The target is bacterial small ribosomal subunit protein uS9.

Target sequence: MKYYGTGRRKSAVAKVWLVPGQGKITINKKDASDYFGRKVLEVLIQQPFEQTETLGKYDVIAQVSGGGISGQAGAVRHGIARALLEVDTEFRIPLKRAGFLTRDPRVKERRKYGLKKARKAPQFSKR

Starting minibinder sequence: QPISENRFLNMYAAYLDRAERVAAGEPDPAEDPEADPELDEDELLVLLNPLSPEVLAEFERMFEEMLERRARRAQ

Computed backbone of the complex, before any changes:
């Protein structure tokens, strides 16, 4: 049985199928590690499985297009989260709490205020 | 200011996306953040950091520390 979901992040779009399996992730016909090339993106797309305690229980087949590689990873994460709702509706609570069901974070007023606040905040990476 | 692992992962991913876009010739969003209405709060925070090998190395170091913490929690 396949569970399906779509995901979006900026201009990136992902079509995601989950199939019971061993945790293999295939993106555009390539292994996820070969496709993304960065471990951080592999960890990022697996977060919905961590939140639902389903790591290693599903294989992922995804088709992504648009945007950059990081946006595509975000789109895949979003699509996995939505497909997991087809697996079990009770997954909605942990997925929503973690913020993985939000499709579009565009908030123009928040962006303006966020940048002004960011100029006053300590820089995350300088230390 | 400690940040959650989720926020860190979002910021690191956003930093890489920014670097790739600038390398491809797109404008650096740090030069005009209001031009892109799709920047979220994590992406805005990332813009405080210059695009440099030193900042990239810091993200990589913090990522390794995060993985080490996860490994200890699994024991």
């Amino acid at each position: 049985m396949k569970y399906y979901g779509t995901g979006r992040r900026k201009s990136a779009v992902a079509k995601v199928w989950l199939v019971p399996g061993q945790g293999k992730i295939t993106i555009n016909k390539k292994d996820a590690s070969d496709y993304f090339g960065r471990k951080v993106l592999e960890v990022l797309i697996q977060q919905p499985f961590e939140q639902t305690e389903t790591l290693g229980k599903y294989d992922v087949i995804a088709q992504v297009s648009g945007g950059g590689i990081s946006g595509q990873a975000g789109a895949v994460r979003h699509g996995i989260a939505r497909a997991l709702l087809e697996v079990d509706t009770e997954f909605r609570i942990p997925l929503k709490r973690a913020g993985f069901l939000t499709r579009d974070p565009r908030v123009k007023e928040r962006r303006k205020y966020g940048l002004k606040k960011a100029r006053k905040a300590p820089q995350f990476s300088k230390r | 200011q400690p940040i959650s692992e989720n926020r860190f992962l979002n910021m690191y991913a956003a930093y890489l996306d920014r670097a790739e876009r600038v390398a491809a010739g797109e404008p650096d969003p740090a030069e005009d953040p209001e031009a892109d209405p799709e920047l979220d709060e994590d992406e805005l925070l990332v813009l405080l950091n210059p695009l440099s090998p030193e900042v990239l190395a810091e993200f990589e170091r913090m990522f390794e520390e995060m993985l080490e913490r996860r490994a200890r929690r699994a024991q």

All structures and binding effects here are computed rather than measured, and may be mistaken.

Q: Is the Leu9Met, Met11Val variant predicted to bind more strongly or more weakly than the starting baseline?

A: More weakly. In the binder's first helix, Met9 keeps leucine's contacts with target Val43 and Gln47 and adds Val40, while Val11 loses a faint contact with target Phe124. Binder Ala13 and Glu38 also lose polar bonds, which may outweigh the gains.

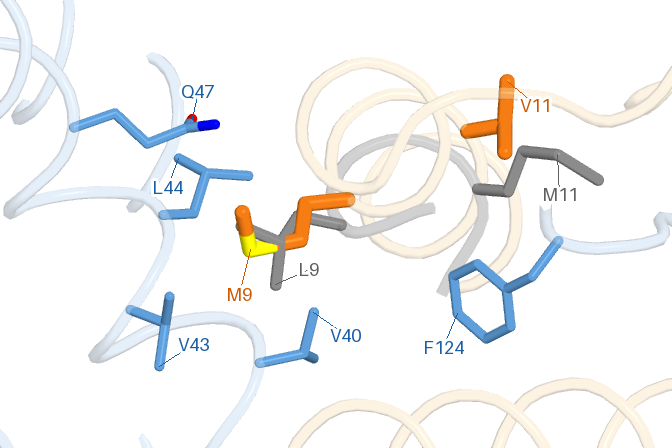
Leu9Met and Met11Val near target Val40, Val43, Gln47 and Phe124, with old side chains gray, new ones orange and target residues blue. Only one of the repeated predictions is pictured each time, with dashes for its possible hydrogen bonds; the description keeps to bonds found in a majority of the models.

Q: Is predicted binding better, worse or the same with Asp36Phe and Glu38Trp?

A: Far worse. These loop acids form salt bridges with target Lys10 and Arg106. In a shifted pose, Phe36 only grazes target Arg111 and Trp38 rests against target Arg9. Aromatic bulk seems a poor replacement for charge pairing on this basic surface.

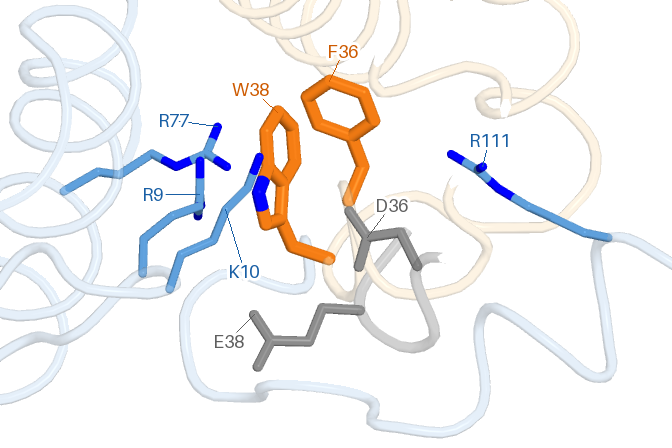
Asp36Phe and Glu38Trp near target Arg9, Lys10 and Arg111, with the old binder laid onto the new pose.

Q: Would you expect Phe59Met with Phe63Asp to destabilise the complex?

A: Yes, severely: no reliable pose is predicted. In the baseline's third helix, Phe59 lies against target Phe124, and Phe63 against target Lys39, Val40 and Val43. Removing both rings and putting a charge beside the valines probably undermines this hydrophobic packing.

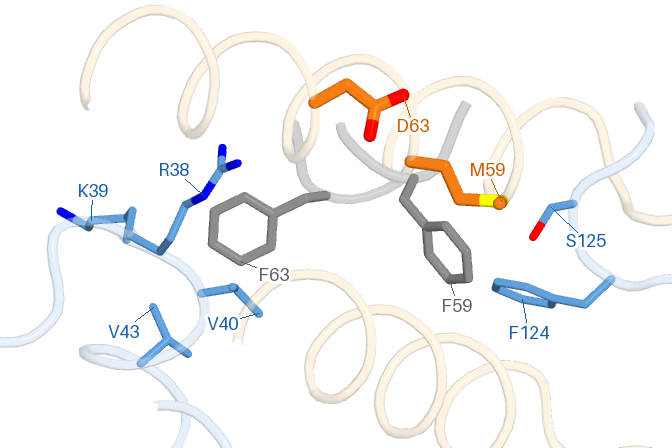
Phe59Met and Phe63Asp on the earlier pose, near target Val40, Val43 and Phe124.

Q: Is the Pro37Leu, Leu56Glu variant a poorer binder than the baseline?

A: No, it is predicted to bind better and becomes the baseline. Leu56 has no lasting contact, whereas Glu56 forms a salt bridge from the third helix to target Arg38. Loop position 37 stays in light contact as the pose shifts. The new charge pair plausibly helps, but neither substitution is tested alone.

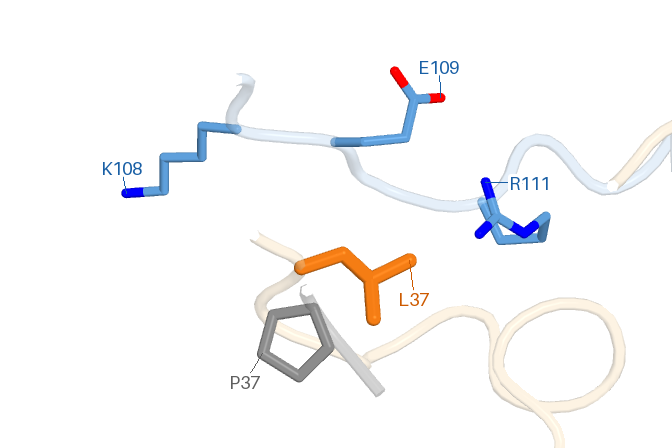
Pro37Leu near target Lys108, Glu109 and Arg111.

Q: Is the Glu31Ile, Pro33Trp variant predicted to be the better binder here?

A: No, far worse, with no dependable pose. In the baseline loop, Glu31 has no regular partner and Pro33 only brushes target Arg110 and Arg111, so lost contacts do not explain the result.

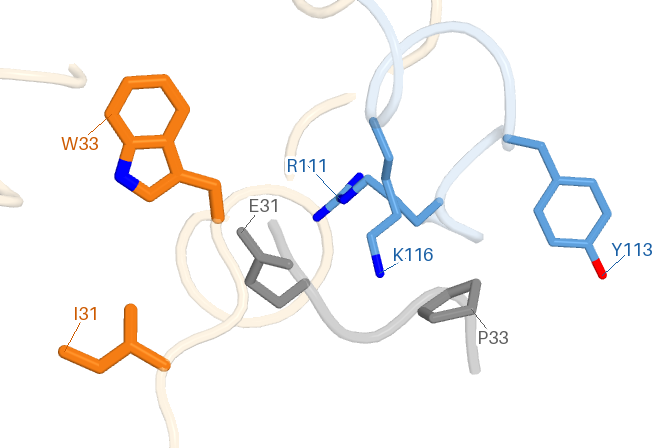
Glu31Ile and Pro33Trp on the earlier pose, near target Arg111, Tyr113 and Lys116.

Q: Which better describes the Glu43Trp, Phe63Trp variant: stronger than the baseline, or weaker?

A: Much weaker in the prediction, which cannot place it reliably. Glu43, in the second helix, pairs with target Arg9 and Lys10, as tryptophan cannot. The larger ring at 63 may also crowd target Val40 and Val43.

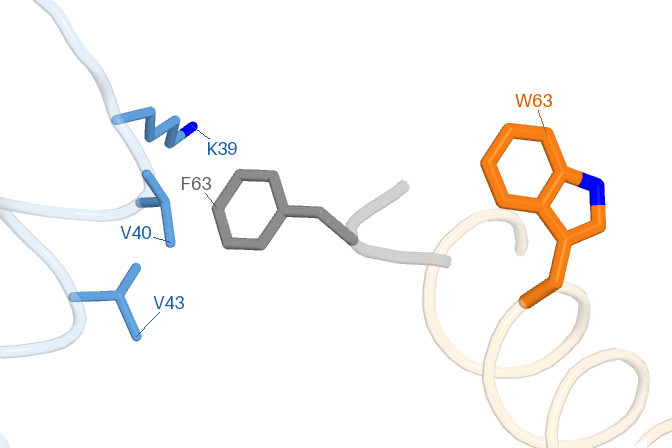
Phe63Trp on the earlier pose, near target Lys39, Val40 and Val43.

Q: Is the Asn6Tyr, Asp17Tyr variant better, worse or the same for binding?

A: Far worse, as modelled. In the first helix, Asn6 hydrogen-bonds to target Gln47 and the Ala98 backbone; Tyr6 keeps only the packing against target Phe100. Position 17 moves from target Ser70 to Gly68. Small polar side chains may fit these sites better.

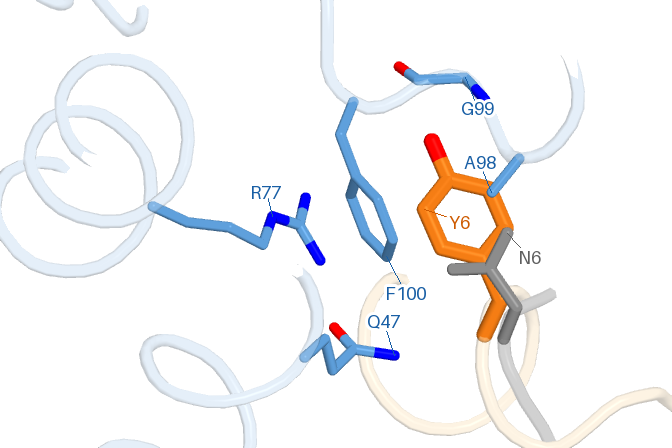
Asn6Tyr near target Gln47, Ala98 and Phe100.

Q: Would you expect Ile3Leu with Ala35Pro to destabilise the complex?

A: Yes, greatly, and no convincing pose is predicted. Near the binder's N-terminus, Ile3 sits against target Phe124, while loop residue Ala35 skims target Glu109 and Arg110. Altered branching could spoil the first fit, or proline could restrict the loop.

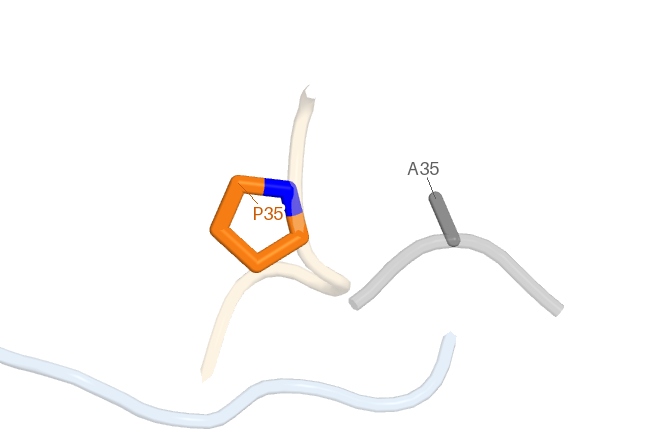
Ala35Pro on the earlier pose, with no target residue close enough to draw.

Q: Is the Ala35Trp, Asp40Val variant a poorer binder than the baseline?

A: Yes, it is predicted to be far poorer, without a settled pose. Loop residue Asp40 pairs with target Arg9 and contacts Pro105. Valine cannot keep that salt bridge, and tryptophan may be too bulky at the lightly engaged position 35.

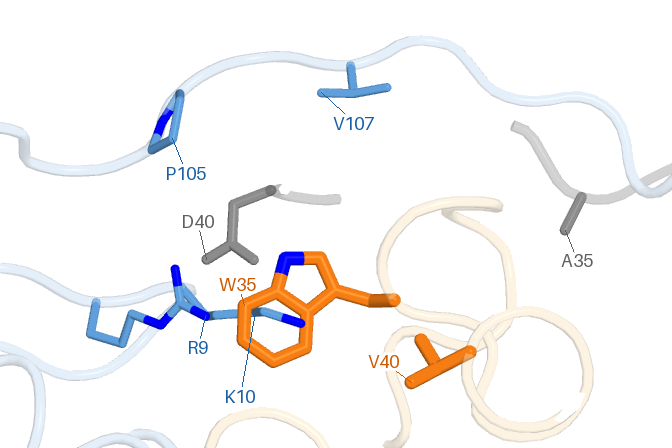
Ala35Trp and Asp40Val on the earlier pose, near target Arg9, Lys10 and Pro105.

Q: Is the Leu48Arg variant predicted to be the better binder here?

A: Yes, and it becomes the baseline. In the second helix, Leu48 lies against target Leu115; Arg48 only grazes target Ala118 and Lys120, while binder Leu47 takes over the Leu115 contact. Hydrophobic packing is thus preserved, but the contacts do not clearly explain the gain.

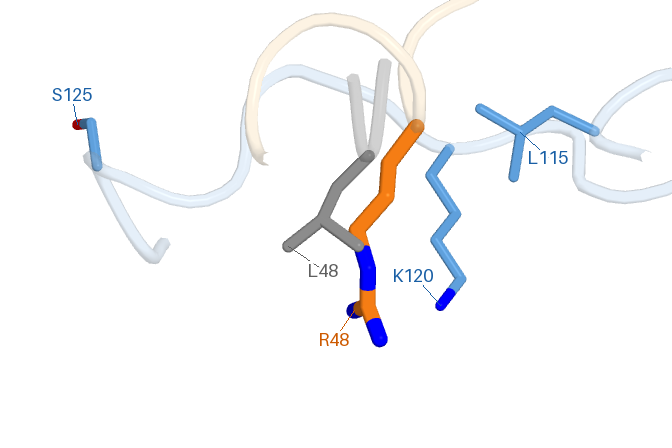
Leu48Arg near target Leu115, Lys120 and Ser125.

Q: Which better describes the Ala13His, Glu31Ala variant: a stronger binder or a weaker one?

A: A stronger one by prediction, so both substitutions carry forward. Ala13 scarcely reaches the target from the first helix, whereas His13 nestles against target Arg9, Leu44 and Ser70 and hydrogen-bonds to the Ser70 backbone. A polar ring seems to suit this partly polar site. Position 31 still lacks a regular contact, though an indirect effect is possible.

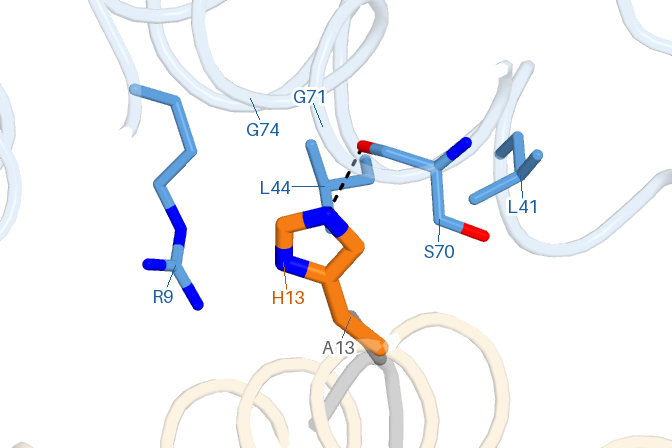
Ala13His near target Arg9, Leu44 and Ser70.

Q: Is predicted binding better, worse or the same with Glu38Asp and Arg48Gly?

A: About the same, so the baseline stays. Binder Glu38 pairs with target Arg106, and Arg48 now hydrogen-bonds to target Gln123 and the Arg119 backbone. Their shorter replacements make only glancing contacts, leaving the tolerance unexplained.

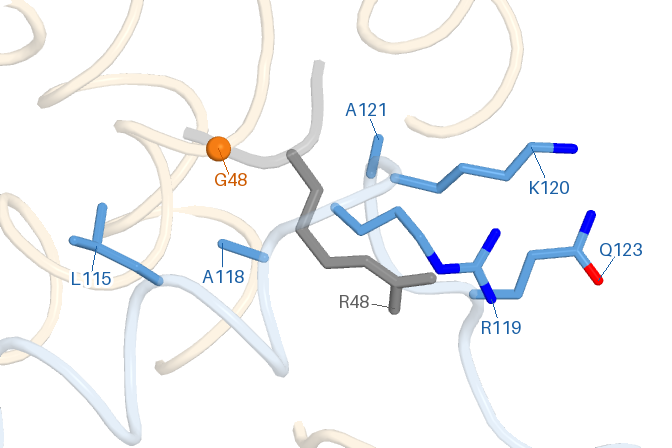
Arg48Gly near target Ala118, Arg119 and Gln123.

Q: Would you expect Asn49Leu to destabilise the complex?

A: No, predicted stability is about the same, and the baseline is kept. Loop residue Asn49 only brushes target Pro122, Gln123 and Phe124. Leucine makes no lasting contact, but there seems little to lose.

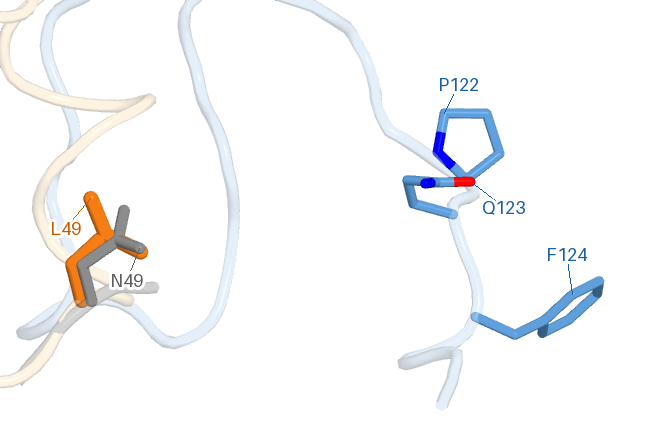
Asn49Leu near target Pro122, Gln123 and Phe124.

Q: Is the Ala30Asp, Glu54Tyr variant a poorer binder than the baseline?

A: Yes, it is predicted to be poorer. Neither original residue has a regular partner. Asp30 gains a salt bridge from the loop to target Arg111, and third-helix Tyr54 skims target Arg119 to Ala121, while binder Glu38 loses its packing against target Lys108. These contacts do not readily explain the decline.

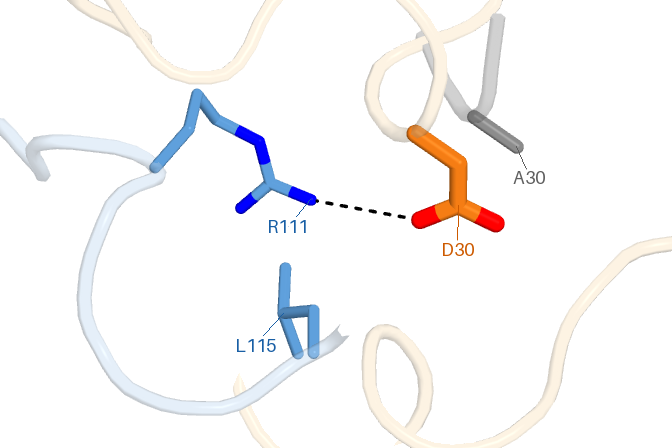
Ala30Asp near target Arg111 and Leu115.

Q: Is the Glu41Lys variant predicted to be the better binder here?

A: No, it is comparable and is not kept. Reversing this second-helix charge removes a salt bridge to target Lys117. New bonds from binder Pro33 to target Lys112 and from binder Asp36 to target Arg110 may compensate.

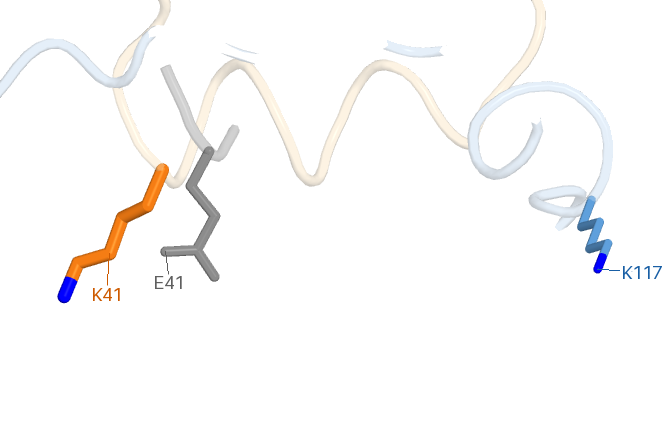
Glu41Lys near target Lys117.

Q: Which better describes the Glu20Asp, Phe59Leu variant: stronger than the baseline, or weaker?

A: Far weaker as computed, with no trustworthy pose. First-helix Glu20 hydrogen-bonds to the backbone of target Ile69 and Ser70 and to the serine's side chain. Aspartate may be too short for this, and leucine at 59 gives up an aromatic contact with target Phe124. Either could be responsible.

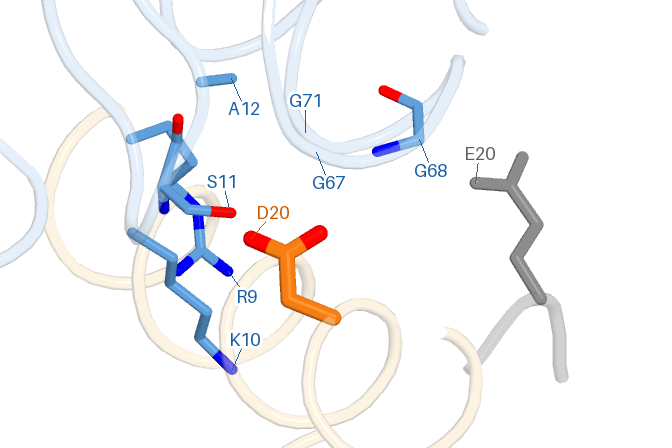
Glu20Asp on the earlier pose, near target Lys10, Gly68 and Gly71.

Q: Is the His13Ala, Asn49Leu variant better, worse or the same for binding?

A: Worse, by prediction. Ala13 makes a backbone hydrogen bond to target Ser70 but lacks histidine's packing, the pose shifts, and binder Phe59 leaves target Phe124. Leu49 again has no regular contact. Since Asn49Leu alone changes little, losing histidine is the likely cause.

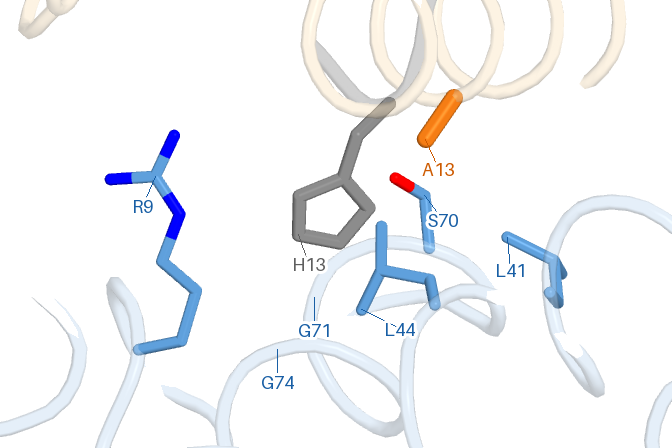
His13Ala near target Arg9, Leu44 and Ser70.

Q: Would you expect Ala30Asp with Arg48Gly to destabilise the complex?

A: Yes, severely, with no reliable predicted pose. Glycine removes the side chain that engages target Ala118, Arg119 and Gln123, while Ala30 has no lasting contact to lose. Arg48Gly is tolerated alongside Glu38Asp, so Asp30 or the combination may be at fault.

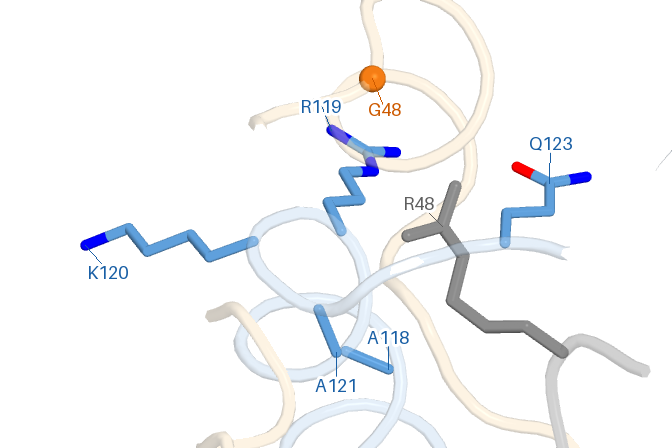
Arg48Gly on the earlier pose, near target Ala118, Arg119 and Gln123.

Q: Which design is best overall?

A: The one carrying Ala13His, Glu31Ala, Pro37Leu, Leu48Arg and Leu56Glu. It is predicted to bind far better than the start, with a confidently modelled interface.

Its sequence: QPISENRFLNMYHAYLDRAERVAAGEPDPAADPEADLELDEDELLVLRNPLSPEVEAEFERMFEEMLERRARRAQ

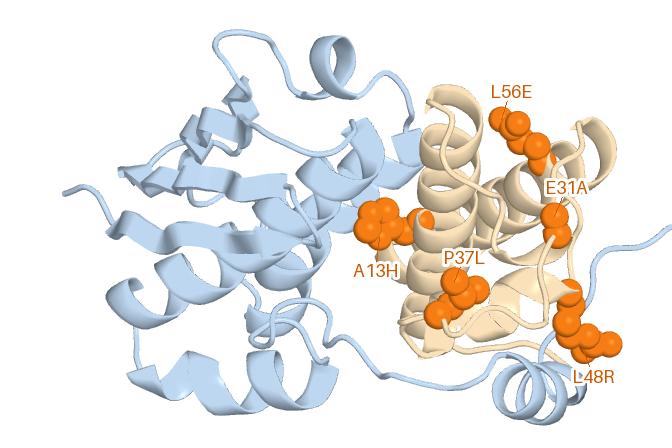
The final complex, with the target pale blue, the binder pale orange and side chains that differ from the start as orange spheres.

Q: What does this target want from a binder?

A: The predictions favor close-fitting polar residues along the first helix: Asn6 at target Gln47 and Ala98, His13 against target Arg9, Leu44 and Ser70, and Glu20 reaching target Ile69 and Ser70. They favor hydrophobic packing from binder Leu9, Tyr12 and Phe63 around target Val40 and Val43, and from binder Phe59 and Met62 on target Phe124. Acids match the basic patches, with binder Asp40 and Glu43 at target Arg9 and Lys10, and binder Glu56 and Glu60 at target Arg38. Arginine is preferred to leucine at binder position 48, while positions 41 and 49 tolerate the changes tried.

The predictions disfavor replacing the binder's acids at 36, 38, 40 and 43 with hydrophobic residues, putting tyrosines at 6 and 17, shortening Glu20, or altering Phe59 and Phe63. Loop positions 30, 33 and 35 also call for care despite their sparse contacts. These warnings all come from paired substitutions, so each position's share remains uncertain.